# Reading a nanobody interface with YqgQ

A glutamate projects from a helix of Schleiferilactobacillus YqgQ, placing a negative charge beside a largely hydrophobic loop. This is the site our nanobody is modelled against. Nothing here comes from experiment: structures and binding effects alike are computed.

Target sequence: MPGDIKLRNLYDVQQLLEKFGILVHLGKRLWDIELMTIELEHVYTAGLLDAKIYVKARAVLRRERENELRQQPKNHESSEQQHGR

Starting nanobody: QVQLVESGGGLVQAGGSLRLSCAASGRIDSRYVMGWFRQAPGKEREFVAAIRWLGGYTYYADSVKGRFTISRDNAKNTVYLQMNSLKPEDTAVYYCAAHPLLSIRTLAAFYDYWGQGTQVTVSS

A model of the two together, with the target as the first chain:
């Protein structure tokens, strides 16, 4: 299936790992991203994944991790702290 | 080390049911995924079902979905495979497998620990 690999977001990387029989479902997005990063490297070091695809998928996971960390608790925690003033 | 012992295999007519058990001994903890594979003569081991010990998440091969149920008993360190509506094509040696991974794995190569296998024969 030439040209079929889409690696734009977390879901696409999840689908890539599922093609290797690896299902990541821990129930929290950040935990899933962290485990997917480990599993992606495992597939690559086992020689099952092309280096270009690995680099693209890793970049997606890195970006998604940064986005998740930026969005998560700062607005919520700041609101809670302002109430206690 | 982890040791796995299967039981419950046998001969059954098509449409019947069997329950397989896999008793685990040794160091099983919440990080383990346990699963069932099967192997018909001349074929490779095929994924059947898996359960992640932490949280009890289950996953099934399409060929058995709706007919087979994987479950666990934490107190007995045992995994079960309830097989209903059995078909002749379910005939195989069934193997219990385990590995200390958080992700569900559907390929046999990812599992380190294996039982001896138990024969299931479904007659037409």
């Amino acid at each position: 299936m030439p040209g079929d690999i889409k690696l734009r977001n977390l879901y696409d990387v999840q689908q890539l790992l599922e093609k290797f029989g690896i299902l990541v479902h821990l129930g929290k997005r950040l935990w899933d991203i962290e485990l997917m990063t480990i599993e992606l490297e495992h597939v690559y070091t086992a020689g099952l994944l092309d280096a270009k695809i690995y680099v693209k998928a890793r970049a997606v996971l890195r970006r998604e991790r940064e986005n998740e960390l930026r969005q998560q608790p700062k607005n919520h925690e700041s609101s809670e702290q302002q109430h206690g003033r | 080390q982890v040791q796995l012992v299967e039981s419950g295999g046998g001969l059954v007519q098509a449409g019947g049911s069997l329950r397989l058990s896999c008793a685990a001994s040794g160091r099983i903890d919440s990080r383990y995924v346990m699963g069932w594979f099967r192997q018909a003569p001349g074929k490779e081991r095929e994924f059947v079902a898996a359960i992640r010990w932490l949280g009890g998440y289950t996953y099934y091969a399409d060929s058995v979905k709706g007919r087979f149920t994987i479950s666990r008993d934490n107190a007995k360190n045992t995994v079960y495979l309830q097989m209903n509506s059995l078909k002749p094509e379910d005939t195989a040696v069934y193997y219990c497998a385990a590995h200390p991974l958080l992700s569900i794995r559907t390929l046999a190569a990812f599992y380190d620990y294996w039982g001896q296998g138990t024969q299931v024969t479904v007659s037409s």

Residues are numbered sequentially along each chain, without an antibody numbering scheme.

The glutamate is target Glu39, initially engaged by Ser103 and Arg105 in the binder's CDR3 loop. Binder Ile104 and Thr106 form backbone hydrogen bonds with the target loop at Leu23 and Gly21. From CDR2, Arg52, Tyr57 and Tyr59 meet target Leu23, His25 and Leu26.

Each candidate makes a substitution in the parent sequence, meaning the best design so far.

## 1. Leu107→Trp

Would Leu107→Trp make the nanobody bind any differently?

Prediction: Yes, more strongly. Leucine at this CDR3 position rests against target Phe20, whereas tryptophan reaches both Phe20 and Gly21. Its broad ring probably covers more of this helix end, where glycine leaves the backbone exposed. Trp107 joins the parent sequence.

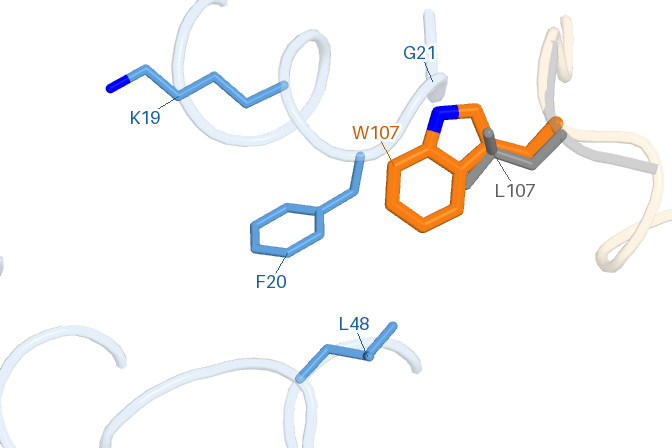
Leu107→Trp near target Phe20 and Gly21, with the old side chain gray, the new one orange and target residues blue. In every panel, a dashed line is a polar contact in that particular model; only those that persist from model to model count as bonds in the text.

## 2. Arg105→Pro

What is the binding consequence of Arg105→Pro?

Prediction: Reduced binding. Arginine forms a salt bridge with target Glu39, while proline only grazes target Gly21. Binder His99 gains a hydrogen bond to Glu39 and binder Ser103 meets target Leu35, but these apparently fail to compensate. Arg105 stays.

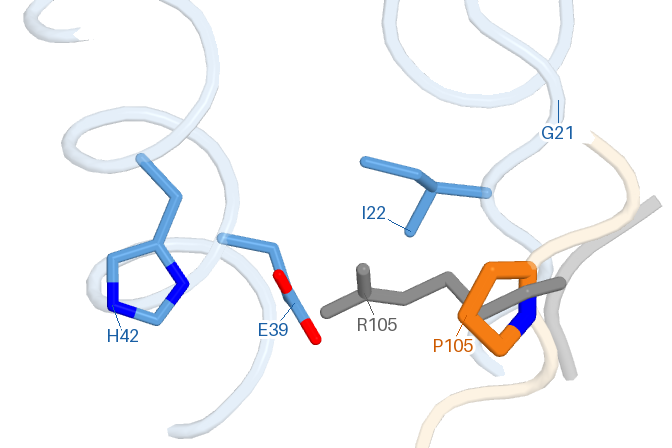
Arg105→Pro with target Gly21, Ile22 and Glu39.

## 3. Ser103→Ala

Does Ser103→Ala improve binding?

Prediction: No, it is roughly neutral. Serine both touches target Glu39 and hydrogen-bonds to it; alanine keeps only the touch. The hydroxyl therefore seems dispensable, perhaps because binder Arg105 still engages the carboxylate. The parent sequence keeps serine.

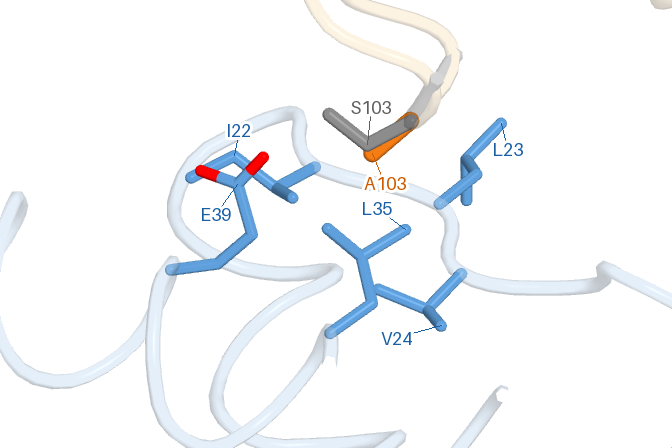
Ser103→Ala with target Leu35 and Glu39.

## 4. Tyr59→Leu

What would you expect from Tyr59→Leu?

Prediction: Expect roughly unchanged binding. Either side chain at this CDR2 position lies against target Leu23, although binder Ile104 loses its packing there in the candidate. An aromatic ring appears unnecessary for this nonpolar contact. Tyr59 is retained.

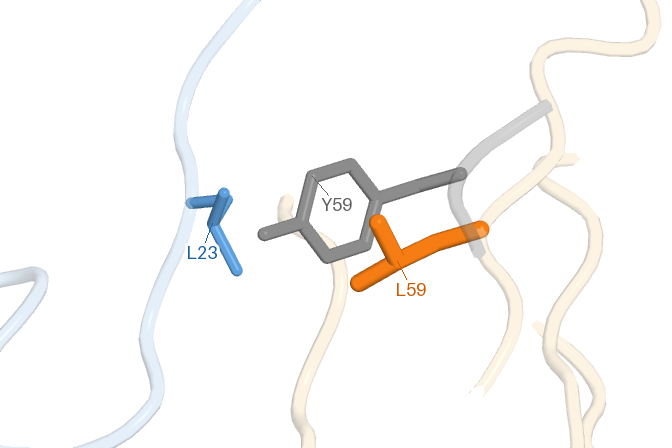
Tyr59→Leu beside target Leu23.

## 5. Arg105→Gly

How does Arg105→Gly change binding?

Prediction: It erodes binding severely. The model no longer settles on a reliable binding arrangement. Glycine removes the side chain that pairs with target Glu39, and its flexibility may also loosen CDR3. The candidate is set aside.

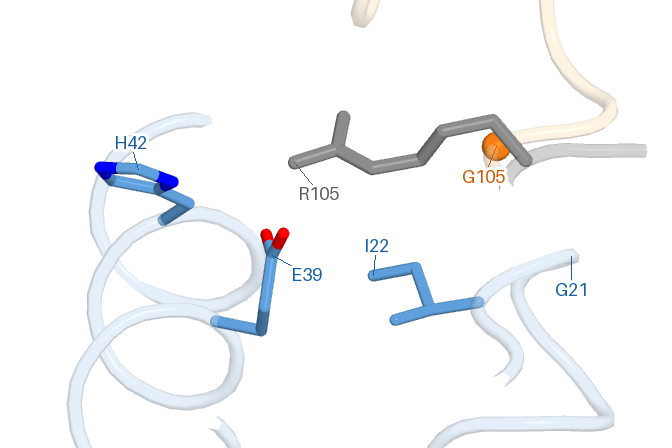
Arg105→Gly with target Ile22, Glu39 and His42.

## 6. Thr106→His

True or false: would Thr106→His cost the nanobody some binding?

Prediction: True, and the loss is large. Threonine makes a main-chain hydrogen bond with target Gly21, but the histidine candidate cannot be placed with confidence. Histidine has the same backbone groups, so the side chain presumably influences how the loop fits. Thr106 remains.

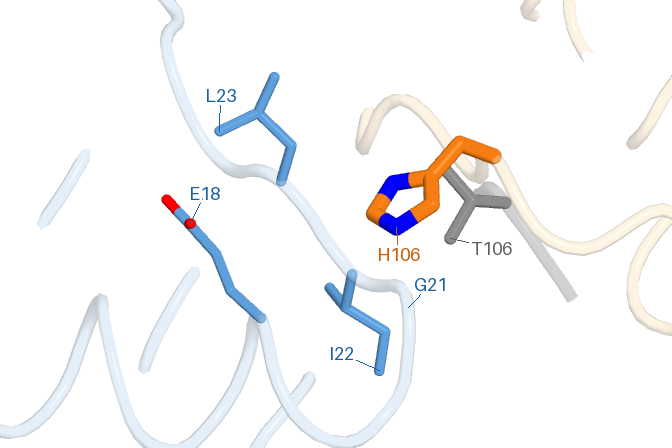
Thr106→His near target Glu18, Gly21 and Leu23.

## 7. Tyr59→Trp

Would Tyr59→Trp bind any differently from the parent sequence?

Prediction: No, essentially no differently. Tryptophan covers target Leu23 as tyrosine does and finds no further partner. Together with the leucine result, this suggests room for hydrophobic side chains of several sizes. Tyrosine stays.

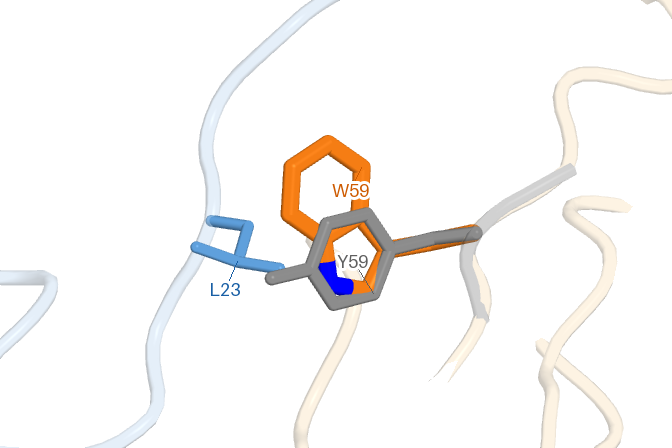
Tyr59→Trp beside target Leu23.

## 8. Ile104→Asn

What does Ile104→Asn mean for binding?

Prediction: Greatly reduced binding. Isoleucine holds target Leu23 through both side-chain packing and a backbone hydrogen bond. With asparagine, no dependable complex emerges. A polar amide is probably a poor neighbour for leucine and may support the extended backbone less well. Ile104 is kept.

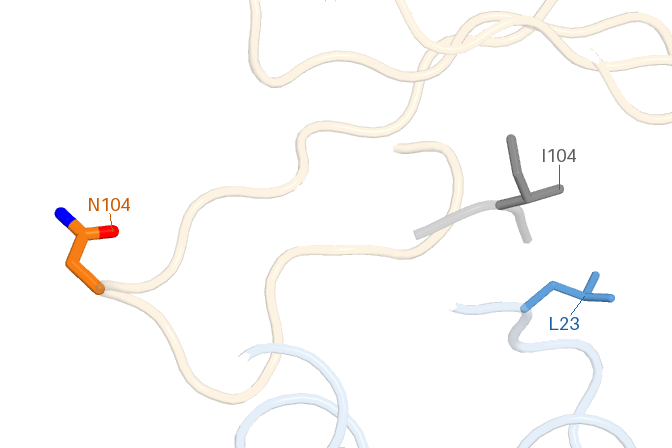
Ile104→Asn laid onto the parent's pose, beside target Leu23.

## 9. Ser103→Ile

Does Ser103→Ile improve binding?

Prediction: No, it makes binding worse. Isoleucine gives up the hydrogen bond to target Glu39 while pressing against target Leu23, Val24, Leu26, Leu35 and Glu39. Alanine loses that bond without penalty, so crowding is the likelier explanation. Touching more residues need not mean fitting better, and Ser103 stays.

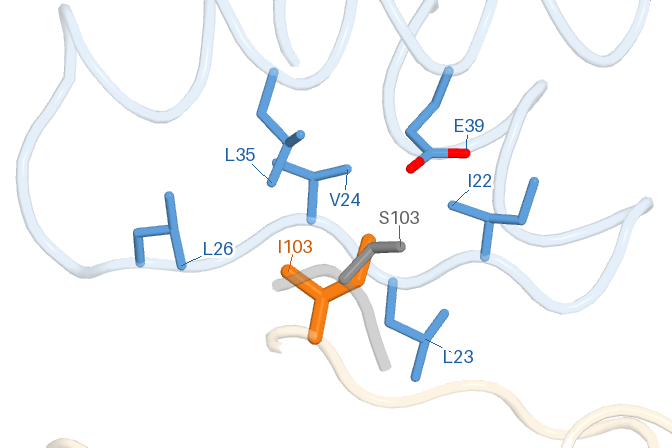
Ser103→Ile among target Leu23, Val24, Leu26, Leu35 and Glu39.

## 10. Phe110→Ile

What would you expect if Phe110→Ile were applied?

Prediction: Expect much weaker binding. Both side chains contact target Ile22, but over in CDR2, binder Tyr57 loses touch with target His25. The local contacts do not explain so large a drop; the ring may brace CDR3 and help orient the whole nanobody. Phe110 remains.

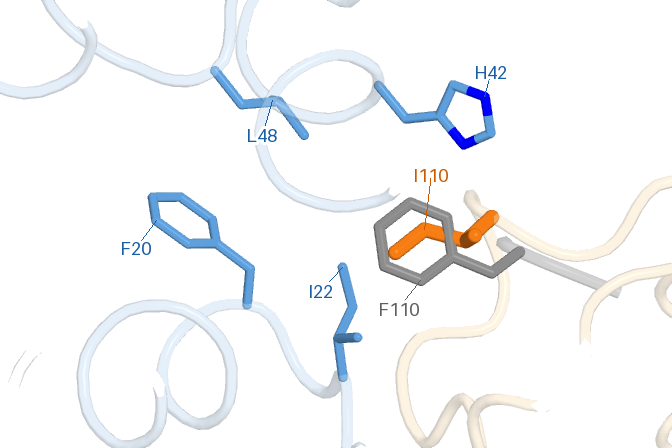
Phe110→Ile with target Phe20, Ile22, His42 and Leu48.

## 11. Trp107→Ile

How does Trp107→Ile affect binding?

Prediction: It erodes binding. Isoleucine still reaches target Phe20 and Gly21, so the partners are the same. Since tryptophan outperforms both leucine and isoleucine, the breadth of its flat ring probably matters. Trp107 is retained.

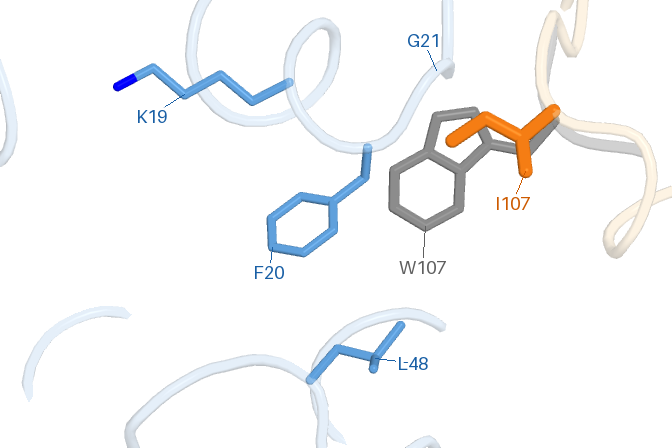
Trp107→Ile near target Phe20 and Gly21.

## 12. Thr106→Ala

True or false: would Thr106→Ala cost some binding?

Prediction: True, much is lost. The parent's backbone link to target Gly21 gives way to an uncertain placement. Alanine is smaller than threonine, so excess bulk cannot account for both this result and that of histidine. Threonine stays.

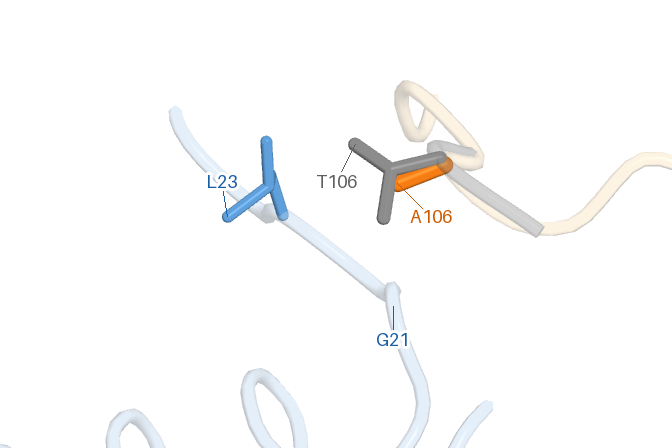
Thr106→Ala with target Gly21 and Leu23.

## 13. Thr106→Asp

Would Thr106→Asp bind any differently from the parent sequence?

Prediction: Yes, far more weakly. Again no trustworthy arrangement is found, so a polar residue of similar size is not enough. Histidine, alanine and aspartate all lack threonine's branched, hydroxyl-bearing side chain, which may hold the backbone in position to pair with target Gly21. Thr106 is kept.

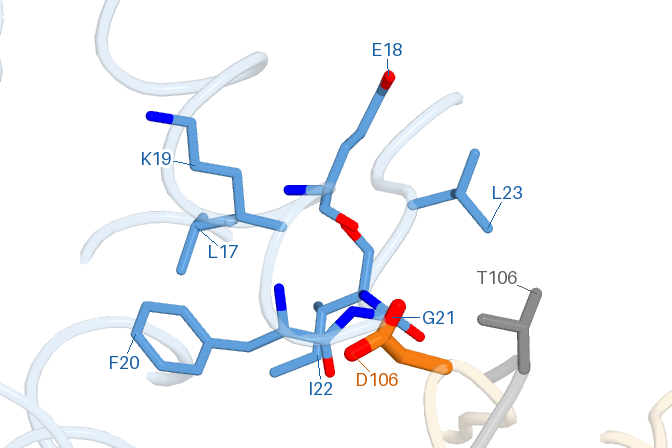
Thr106→Asp laid onto the parent's pose, near target Glu18, Gly21 and Leu23.

## 14. Leu102→Phe

What is the binding consequence of Leu102→Phe?

Prediction: Essentially unaltered binding. Phenylalanine takes over leucine's contact with target Leu26, while binder Ser103 stops nestling against target Glu39. Either hydrophobic side chain seems adequate here, and the parent sequence keeps Leu102.

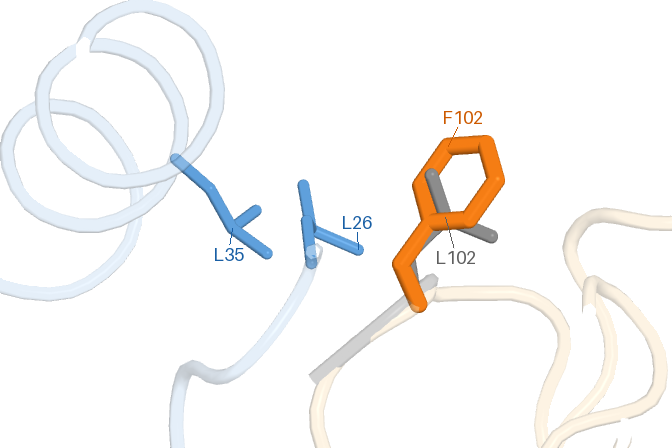
Leu102→Phe with target Leu26 and Leu35.

## 15. Arg105→Tyr

Does Arg105→Tyr improve binding?

Prediction: Yes. The salt bridge to target Glu39 becomes a hydrogen bond, and the ring lies against both target Ile22 and Glu39. Binder Ser103 loses its packing against the glutamate. Positive charge thus appears optional: tyrosine supplies the reach and side-chain donor that proline and glycine lack, along with a broad nonpolar face. Tyr105 joins the parent sequence.

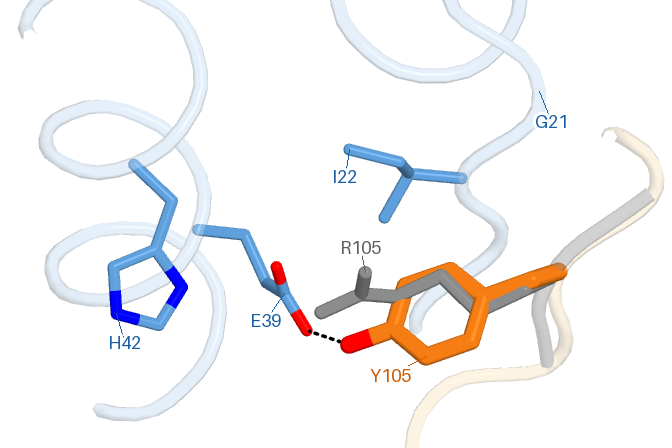
Arg105→Tyr with target Ile22 and Glu39.

## 16. Leu54→Ile

What would you expect from Leu54→Ile?

Prediction: Expect about the same binding. Neither side chain at this CDR2 position makes lasting contact with the target, so exchanging these isomers plausibly changes little. Leu54 stays.

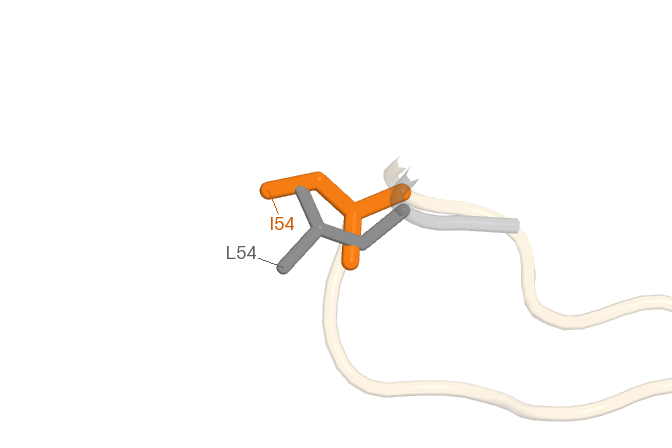
Leu54→Ile, with no target residue near enough to draw.

## 17. Leu101→Ser

How does Leu101→Ser change binding?

Prediction: It boosts binding greatly. Leucine at this CDR3 position only brushes target Glu39 and His42, and serine brushes Glu39 alone. These faint contacts do not explain the gain. A small polar residue may sit more comfortably near the carboxylate, or let the loop settle better. Ser101 joins the parent sequence.

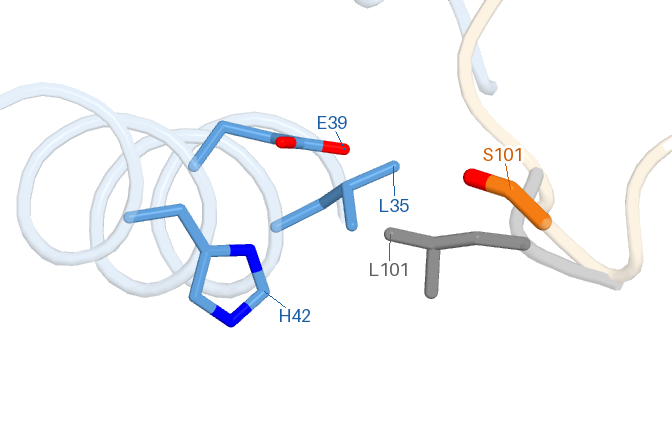
Leu101→Ser near target Leu35, Glu39 and His42.

## 18. Ser101→Val

True or false: would Ser101→Val cost some binding?

Prediction: True, binding weakens. Valine skims target Glu39 just as serine does, so the contacts again offer no explanation. With both valine and leucine behind serine, small size or polarity seems preferred, though these candidates cannot separate the two. Ser101 remains.

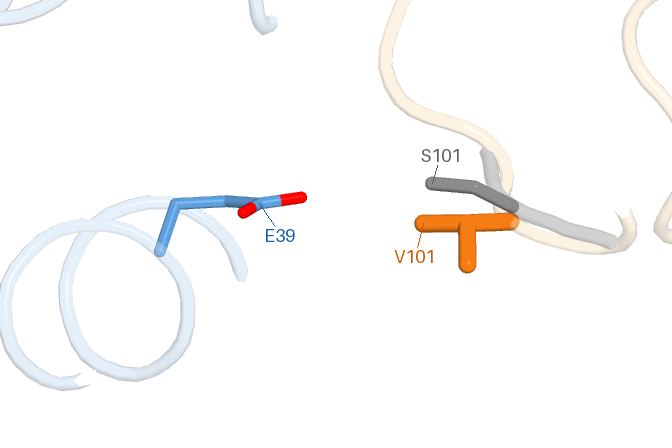
Ser101→Val beside target Glu39.

## 19. Leu54→Ile

With Ser101 now present, would Leu54→Ile bind any differently?

Prediction: No, essentially no differently. Both side chains still lack a persistent partner on the target, consistent with a position outside the interface. Leu54 is retained.

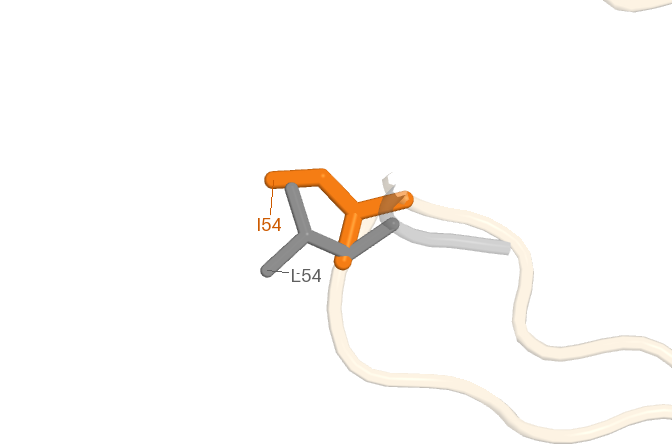
Leu54→Ile, shown without target residues because none lies close enough.

## The resulting design

The best design overall carries Leu101→Ser/Arg105→Tyr/Leu107→Trp. It is predicted to bind far better than the starting nanobody, and its interface is modelled with confidence.

Final nanobody: QVQLVESGGGLVQAGGSLRLSCAASGRIDSRYVMGWFRQAPGKEREFVAAIRWLGGYTYYADSVKGRFTISRDNAKNTVYLQMNSLKPEDTAVYYCAAHPSLSIYTWAAFYDYWGQGTQVTVSS

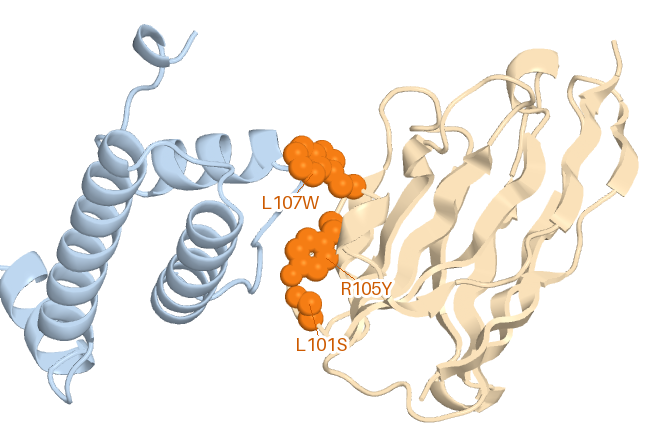
The final complex, with the target pale blue, the binder pale orange and the side chains that differ from the start as orange spheres.

## What YqgQ asks of a binder

The predictions favor a CDR3 that pairs backbone to backbone with the target loop, through Ile104 at target Leu23 and Thr106 at target Gly21. Aromatic side chains are preferred around this core: Tyr105 to cover target Ile22 and hydrogen-bond to Glu39, Trp107 over target Phe20 and Gly21, and Phe110 against target Ile22.

Near target Glu39, the models favor small binder residues, with serine at 101 and serine or alanine at 103. Binder positions 59 and 102 accept each hydrophobic replacement tried against target Leu23 and Leu26, respectively, and position 54 takes leucine or isoleucine. Binder Arg52 bonds to the backbone of target His25 and touches Leu26, while binder Tyr57 rests on His25, but neither is varied, so their importance is untested.

On the binder, the predictions argue against replacing Thr106, putting polar asparagine at 104, shrinking 105 to glycine or proline, trading the rings at 107 and 110 for aliphatic side chains, and placing branched hydrophobic residues at 101 or 103.